The target is ThiS, a small bacterial sulfur carrier protein involved in thiamine biosynthesis. The site is a patch of its β-sheet, together with neighbouring helical residues and the tail that leads to the C-terminus.

Target sequence: MKLTINGEAREVDKVNTVGELLPALGLDARQVVVELNQAVIKRNDVDQTPIHENDCLEILRFVGGG

Starting antibody Fv: VH: QVQLQESGPGLVKPSETLSLTCTVSGGSISGGLYQWGWIRQPPGKGLEWIGSIFFDETTSYNPSLKSRVTISVDTSKNQFSLKMNSMTAADTAVYYCARMELTRSGSRPNILETPIDYWGQGTLVTVSS VL: QSALTQPPSVSGAPGQRVAISCTGSSANIGAGNDVHWYQQLPRTAPKLLIYGNSKRPSGVPDRFSGSQSGTSASLVITGLQPEDEADYFCQSYDDILDASVFGTGTKVTVL

A model of the two together, with the target as the first chain:
């Protein structure tokens, strides 16, 4: 599926939710802030938040979180 | 315009617990990409970061203080708070509550920096027997 | 021992240029963590002056500028005015201390 992640076009294996996408990118939901199509996704909502073809995500980490 | 106001006792006895509240007006604690935090300044001295909380209740604490500090949020009252146990004379300071705006680092664009864009007016806490 | 060191004081006449250094290490500024600057007028809370090394918030005059190179940062005030007399603090994140840290502070005196 095709997504825009942090302003760059990416092709990833098909996933259904934000909660599935993050591990596929090697990321931990507890360490990032996710915006899906300009809406902030709460950590408790990631497993219930659907992802569709051509969605836009900003996936960001706090300074020091790494 | 967002405003922050500290409230709580100005005098605390040694070994007791400090409890401060910050009331946020002109904006919502849960409404954006902000952290909310506490900074202190001993009289005539520099600034020390105590800790911060995100609206999902994720906390970050200065490791030098972490064992005795708790920061919490009450979104229904639009307030956040500081609890600091085992106070000593060395903890005498002006305590500021603060909002940190999440901004992207220019050099590491996937990193959120947390500059402090609003400060409360500060409240002096004296630890004295 | 402070993670970010600043000169204790600098001074200048009205209209002059002053520069304030913020000296860090590979654990903070040298790790690529941004530098933010705060102005603290006497008996007041600090106010954000510069963030992200060089960006000015709305309402901050362009005579204030910031820069970063290597493990250090600098705040420059041109056209120094009497109301610039204040304490100035830098801030960055320190990856070894796992904490946000502030510089030791610099008092600017306008002669």
């Amino acid at each position: 599926m095709k997504l825009t992640i942090n302003g760059e076009a990416r092709e990833v294996d098909k996933v259904n939710t934000v909660g599935e996408l993050l591990p596929a990118l090697g990321l931990d939901a507890r360490q990032v802030v996710v915006e899906l199509n300009q809406a902030v996704i709460k950590r408790n909502d990631v497993d219930q938040t659907p992802i569709h073809e051509n969605d836009c995500l900003e996936i960001l980490r706090f300074v020091g979180g790494g | 315009q967002v405003q922050l106001q500290e409230s709580g006792p100005g005098l605390v006895k040694p070994s007791e617990t400090l409890s401060l509240t910050c009331t946020v007006s002109g904006g919502s604690i849960s409404g954006g990409l902000y952290q909310w935090g506490w900074i202190r300044q001993p009289p005539g001295k520099g600034l020390e970061w105590i800790g911060s909380i995100f609206f999902d209740e994720t906390t970050s604490y200065n490791p030098s203080l972490k064992s005795r500090v708790t920061i919490s949020v009450d979104t229904s009252k639009n307030q956040f708070s500081l609890k600091m146990n085992s106070m000593t004379a060395a903890d005498t300071a002006v305590y500021y509550c603060a909002r940190m705006e999440l901004t992207r680092s220019g050099s590491r664009p996937n990193i959120l920096e947390t500059p402090i864009d609003y400060w409360g007016q500060g409240t002096l806490v004296t630890v004295s027997s | 021992q402070s993670a970010l060191t600043q000169p204790p004081s600098v001074s200048g006449a009205p209209g002059q240029r002053v520069a304030i250094s913020c000296t860090g290490s590979s654990a903070n500024i040298g790790a690529g963590n941004d530098v933010h600057w705060y102005q603290q007028l006497p008996r007041t809370a600090p106010k954000l002056l510069i963030y992200g090394n060089s960006k000015r918030p709305s309402g901050v005059p362009d005579r204030f500028s910031g820069s970063q190179s290597g493990t250090s940062a600098s705040l420059v005030i041109t056209g120094l005015q009497p109301e610039d007399e204040a304490d100035y603090f830098c801030q960055s994140y320190d990856d070894i201390l796992d904490a946000s840290v502030f510089g030791t502070g610099t008092k600017v005196t306008v002669l």

All structures and effects on binding here come from prediction, and none has been measured. Numbering runs sequentially along each chain rather than by an antibody scheme. Antibody residues are marked VH or VL, and unmarked ones belong to the target.

In the starting design, CDR-H3 lies along the target's tail. VH Leu112 packs against Leu60 and makes backbone hydrogen bonds with Arg61 and Val63, while VH Arg104 forms a salt bridge with Glu58. In CDR-H2, VH Asp56 and VH Thr58 engage Arg43, and the light chain meets Val63 and Gly64. This is the first parent sequence, and any design predicted to improve on the parent replaces it.

When isoleucine in place of VH Leu112 and arginine in place of VH Glu113 are modelled, the complex is destabilized. Both original residues sit against the stretch from Leu60 to Val63, and the variant has no reliable pose. Branching close to the backbone or reversing the charge could disturb the loop, but the two effects cannot be separated.

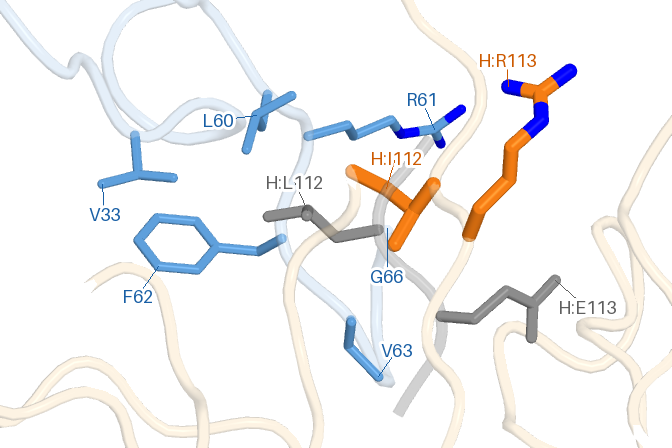
VH Leu112 to isoleucine and VH Glu113 to arginine near target Leu60 to Val63, with old side chains gray, new ones orange and target residues blue. The close-ups each come from a single predicted structure, whose polar contacts are dashed; the description keeps to bonds found in a majority of the models.

Once asparagine is in place of VH Arg104 and alanine in place of VH Thr114, affinity is expected to be much lower. VH Thr114 only grazes Phe62 and Val63, whereas the arginine pairs with Glu58. Short, neutral asparagine cannot make that salt bridge, a plausible cause, although the model settles on no pose to confirm it.

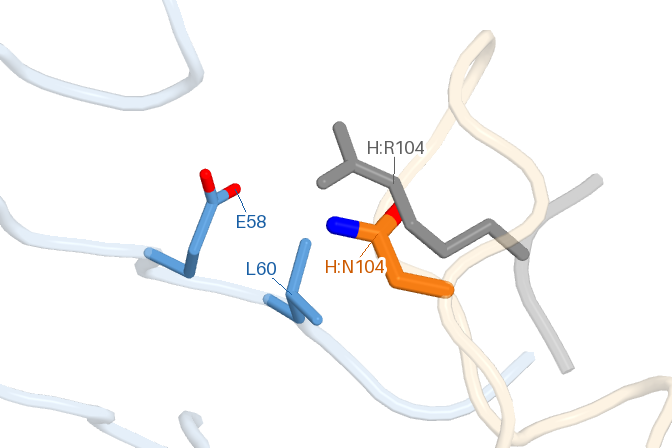
VH Arg104 to asparagine, laid onto the parent's pose, with target Glu58 and Leu60.

Predicted affinity is reduced with serine in place of VH Arg104 and isoleucine in place of VH Leu112. The placement is again uncertain. The design removes the charge facing Glu58 and reshapes the side chain on Leu60, and either could be responsible.

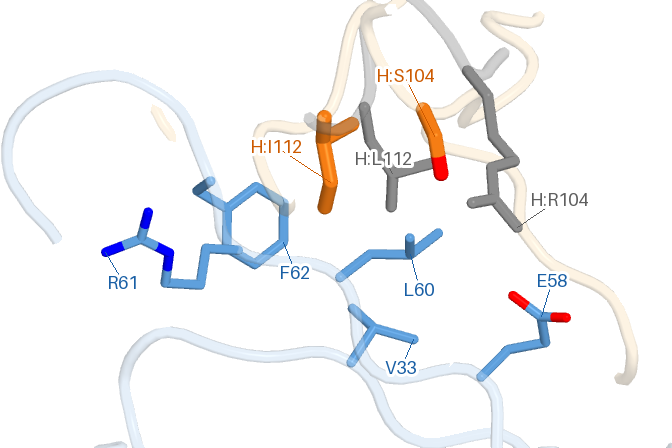
VH Arg104 to serine and VH Leu112 to isoleucine, with target Glu58, Leu60 and Phe62.

With leucine in place of VH Thr58, threonine in place of VH Ile111 and tyrosine in place of VL Asn33, modelled binding comes out stronger than for the parent sequence. VH Leu58 trades a hydrogen bond to Arg43 for packing against Arg30 and Arg43, whose long side chains offer nonpolar surface. VH Thr111 loosens its contact with Val63, while VL Tyr33 packs there as the asparagine did. The pose shifts, so that VH Asp56 also packs on Arg43 and hydrogen-bonds to its backbone, and VH Asn110 reaches Asn6. Credit belongs to the set, and all three changes are carried forward.

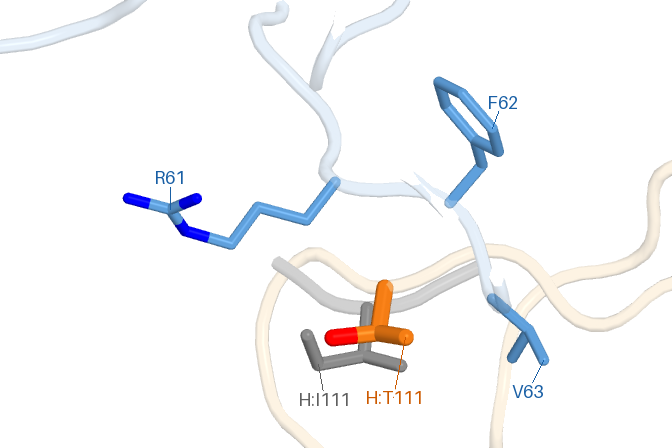
VH Ile111 to threonine, with target Arg61, Phe62 and Val63.

The form with valine in place of VH Gln35 and methionine in place of VH Leu112 is predicted to grip the target less tightly. The valine loses the glutamine's light touch on Phe62. Methionine keeps the backbone bonds but packs only on Leu60, where leucine now covers Val33 and Phe62 too. VH Phe54 also leaves Val33, and VH Leu58 leaves Arg30, suggesting a poorer fit overall.

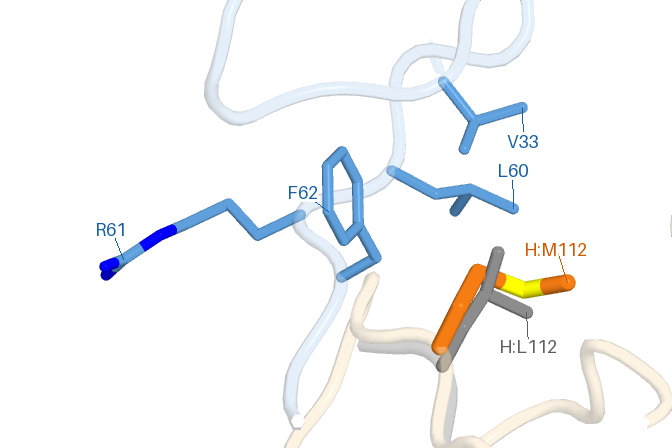
VH Leu112 to methionine, with target Val33, Leu60 and Phe62.

The modelled interface with threonine in place of VL Ser100 is plausibly as stable as before. Neither side chain at this CDR-L3 position makes lasting contact with the target, and the parent sequence stands.

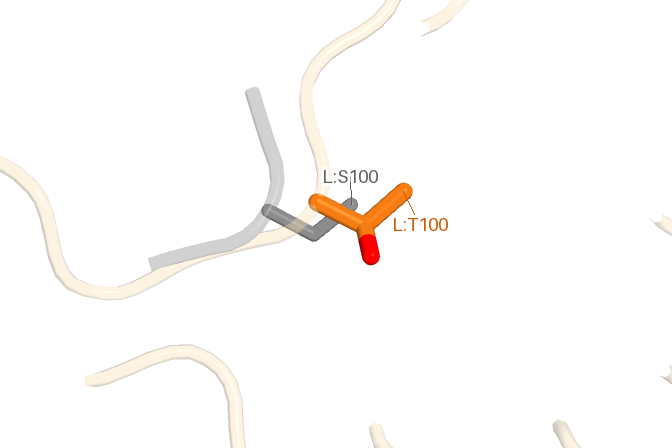
VL Ser100 to threonine, with no target residue near enough to draw.

When serine in place of VH Gly106 is modelled together with threonine in place of VL Ser100, the complex is stabilized. Neither position holds the target, though VH Thr114 now packs on Val63. Since the VL change alone is neutral, the gain seems to need the serine, which may restrict the flexibility of CDR-H3. Both changes enter the parent sequence.

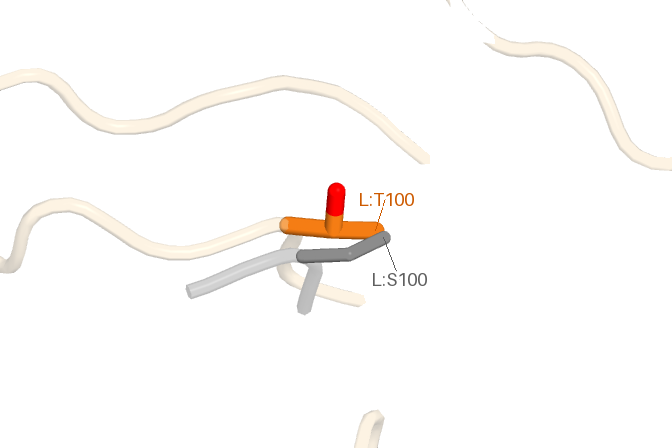
VL Ser100 to threonine, which has no target residue close enough to show.

Once glutamate is in place of VH Ser30 and serine in place of VH Gln35, affinity is expected to be lower. In CDR-H1, the glutamate gains a salt bridge to Lys42 where the old serine had no steady contact. The new VH Ser35 loses the glutamine's faint contact with Phe62 and Val63. The added charge pair evidently does not make up for whatever is lost, and the design is dropped.

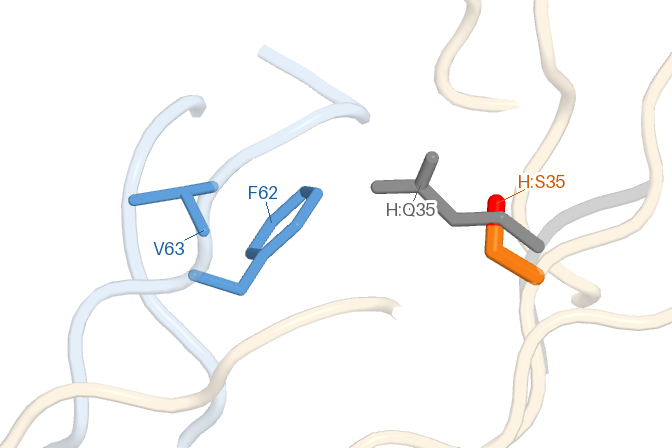
VH Gln35 to serine, with target Phe62 and Val63.

Predicted affinity is essentially unchanged with tyrosine in place of VH Phe55. Either ring packs against Lys42, so the hydroxyl appears to add little. VH Leu58 slips off Arg43 at no clear cost, and the parent keeps its phenylalanine.

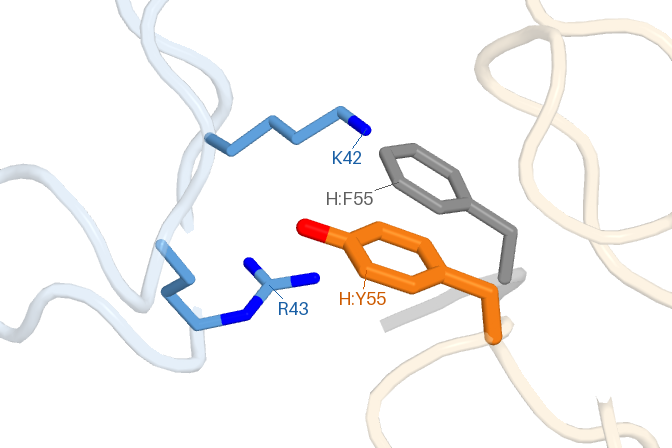
VH Phe55 to tyrosine, with target Lys42 and Arg43.

With tyrosine in place of VH Arg104, isoleucine in place of VH Asn110 and methionine in place of VH Leu112, modelled binding comes out far weaker than for the parent sequence. The tyrosine hydrogen-bonds to Asn6 and Glu58 but cannot form the salt bridge. The isoleucine moves from Asn6 to Leu60 and Arg61, and the methionine loses Val33 and the backbone bond to Val63. New packing appears elsewhere, but apparently does not compensate for these losses in CDR-H3.

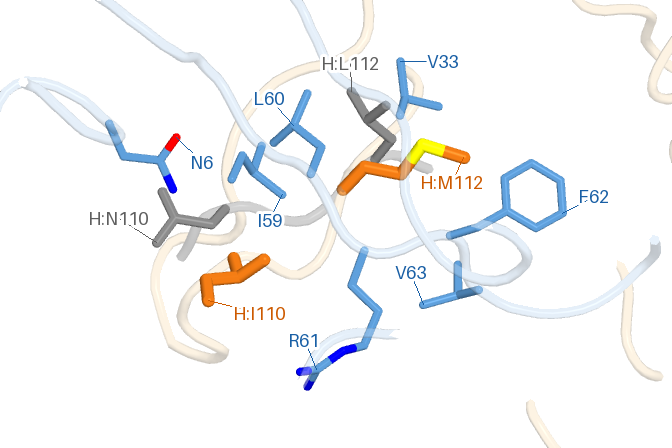
VH Asn110 to isoleucine and VH Leu112 to methionine, with target Asn6, Val33 and Leu60 to Val63.

The form with serine in place of VH Leu58, proline in place of VH Thr111 and asparagine in place of VL Tyr33 is predicted to grip much less tightly. No dependable pose emerges. Serine is probably too small to cover Arg30, Arg43 and Phe62 as leucine does, and proline may distort the backbone next to VH Leu112. Giving up the VL ring on Val63 could also contribute.

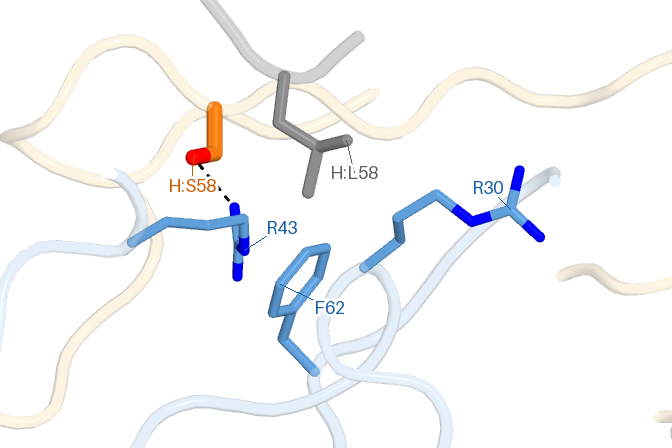
VH Leu58 to serine, with target Arg30, Arg43 and Phe62.

The modelled interface with isoleucine in place of VH Leu58 and serine in place of VL Tyr93 is plausibly about as stable as before. Isoleucine retains both arginines but not Phe62, and serine retains Val63 but not Gly64. VH Leu112 loses its Phe62 packing and its backbone bond to Val63. A new hydrogen bond from VL Asp98 to the Gly64 backbone, and VH Phe54 packing on Arg43, may offset this. Neither change is kept.

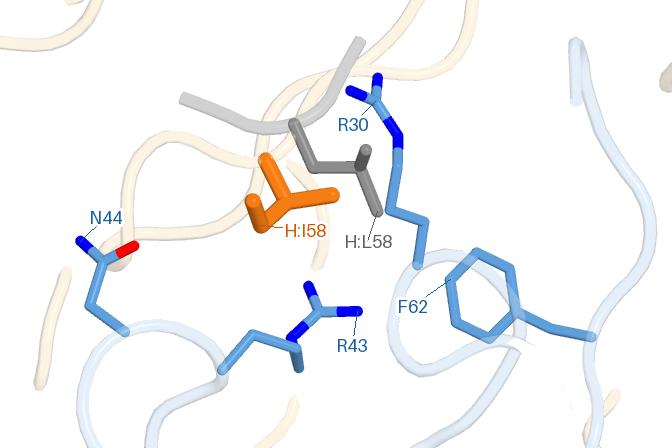
VH Leu58 to isoleucine, with target Arg30, Arg43 and Phe62.

When asparagine in place of VH Ser60 and glutamine in place of VH Asn110 are modelled, the complex is destabilized. The glutamine keeps the backbone bond to Arg61 and adds a hydrogen bond to Asn6 and packing on Leu60. VH Asn60, however, lacks the serine's hydrogen bond to the Gly64 backbone. A small hydroxyl may suit that spot better, though neither change is tested alone.

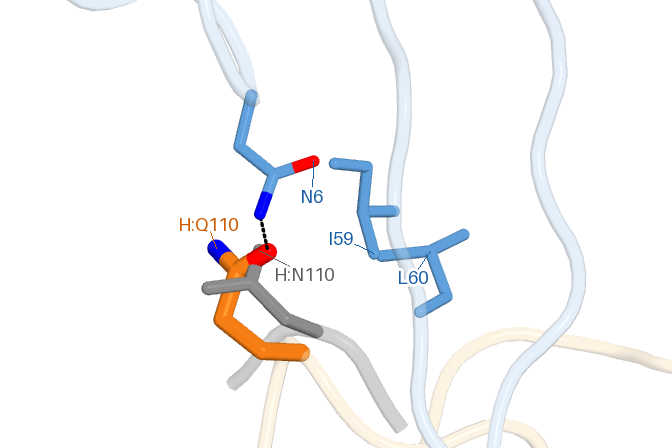
VH Asn110 to glutamine, with target Asn6, Ile59 and Leu60.

Once valine is in place of VH Asp56 and glutamate in place of VH Leu102, affinity is expected to be much lower. Valine gives up the salt bridge and packing with Arg43, and nearby VH Phe55 and VH Leu58 lose Lys42 and Arg43 respectively. The glutamate only brushes Val33 and Phe62, as leucine does, but a charge beside these nonpolar residues is probably costly.

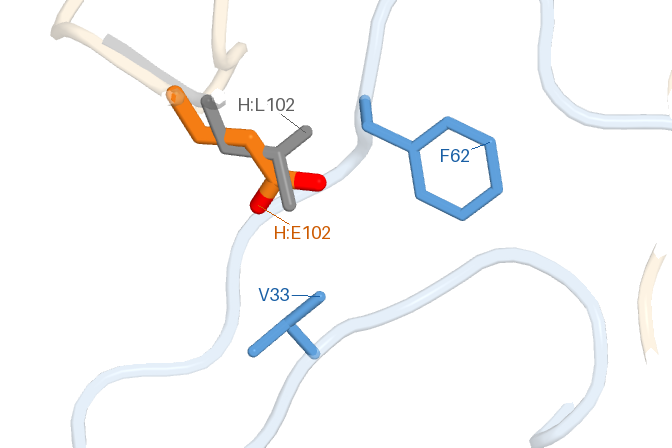
VH Leu102 to glutamate, with target Val33 and Phe62.

Predicted affinity is reduced with glycine alone in place of VH Asp56. The salt bridge to Arg43 disappears, and VH Phe55 and VH Leu58 lose the same contacts as in the valine design. This suggests that the aspartate holds CDR-H2 against the basic patch.

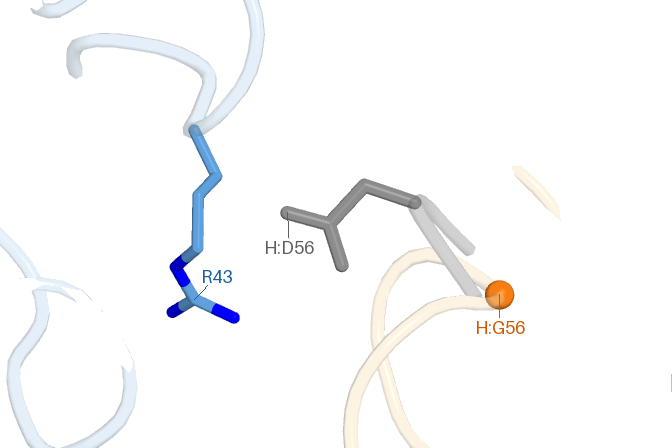
VH Asp56 to glycine, with target Arg43.

With leucine in place of VH Phe54, glycine in place of VH Phe55 and leucine in place of VL Tyr93, modelled binding comes out far weaker than for the parent sequence. The leucines still reach Phe62 and Val63 respectively, but the side-chain packing on Lys42 and Gly64 at the changed positions is gone. The pose shifts, breaking the VH Asp56 salt bridge and the VH Leu112 backbone bond to Val63. New contacts, including a salt bridge from VH Arg104 to Glu35, do not appear to compensate for the missing rings.

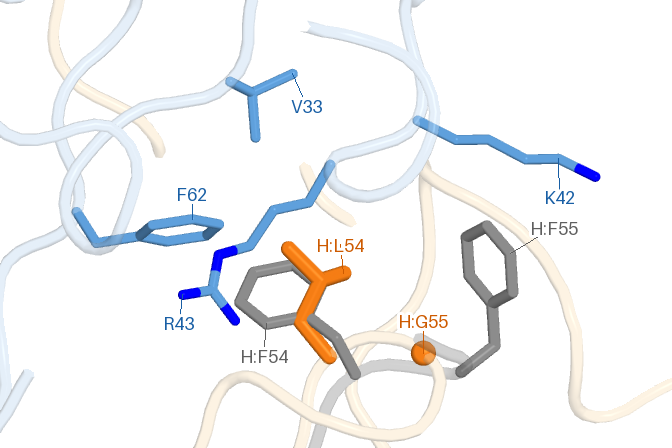
VH Phe54 to leucine and VH Phe55 to glycine, with target Val33, Lys42, Arg43 and Phe62.

The form with only glutamate in place of VH Ser30 is predicted to grip the target more tightly, and the change is kept. It creates a salt bridge to Lys42 from a previously idle position. VH Leu33 gains packing on Glu35, and VH Glu113 takes over from VH Thr114 against Val63. The same glutamate fares worse alongside serine in place of VH Gln35, which points to that serine as the earlier liability despite the glutamine's light contact.

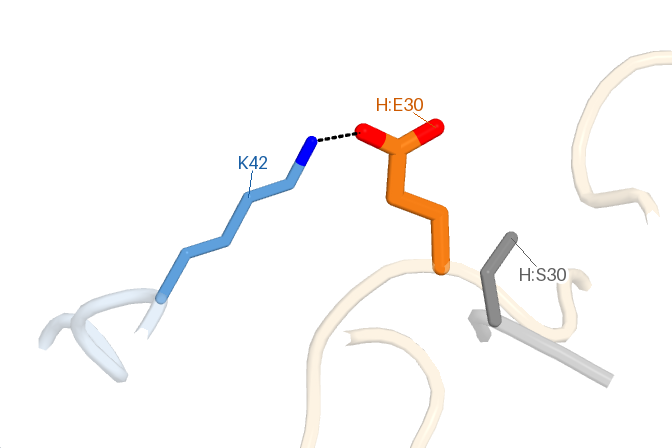
VH Ser30 to glutamate, with target Lys42.

This design is the best overall, with a confidently modelled interface and far stronger predicted binding than the start. It carries VH Glu30, VH Leu58, VH Ser106, VH Thr111, VL Tyr33 and VL Thr100.

Final sequence: VH: QVQLQESGPGLVKPSETLSLTCTVSGGSIEGGLYQWGWIRQPPGKGLEWIGSIFFDELTSYNPSLKSRVTISVDTSKNQFSLKMNSMTAADTAVYYCARMELTRSSSRPNTLETPIDYWGQGTLVTVSS VL: QSALTQPPSVSGAPGQRVAISCTGSSANIGAGYDVHWYQQLPRTAPKLLIYGNSKRPSGVPDRFSGSQSGTSASLVITGLQPEDEADYFCQSYDDILDATVFGTGTKVTVL

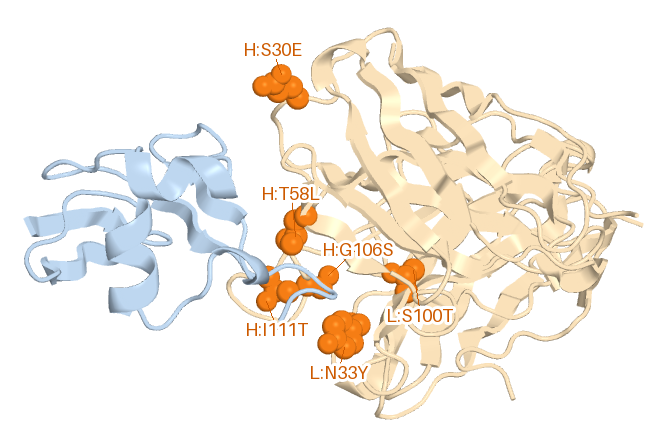
The final complex, with the target pale blue, the antibody pale orange and side chains that differ from the start as orange spheres.

For this target, the predictions favor a nonpolar centre flanked by complementary charges. VH Leu112 covers Val33, Leu60 and Phe62, while its backbone and that of VH Asn110 pair with the tail. The basic patch suits acidic side chains, with VH Glu30 facing Lys42 and VH Asp56 facing Arg43, and these have the clearest support from single changes. It also accommodates an aromatic ring at VH position 55 and leucine or isoleucine at VH position 58. Across the site, Glu58 appears to want the positive charge of VH Arg104, and VL Tyr33 and VL Tyr93 pack against Val63.

The predictions argue against removing VH Asp56 or shortening VH Gln35. On the weaker evidence of combined changes, they also disfavor replacing VH Arg104, VH Leu112 or VH Ser60, stripping the rings from CDR-H2, and putting a charge beside Val33 and Phe62. Added contacts tend not to help when they come at the expense of the salt bridges to Arg43 and Glu58.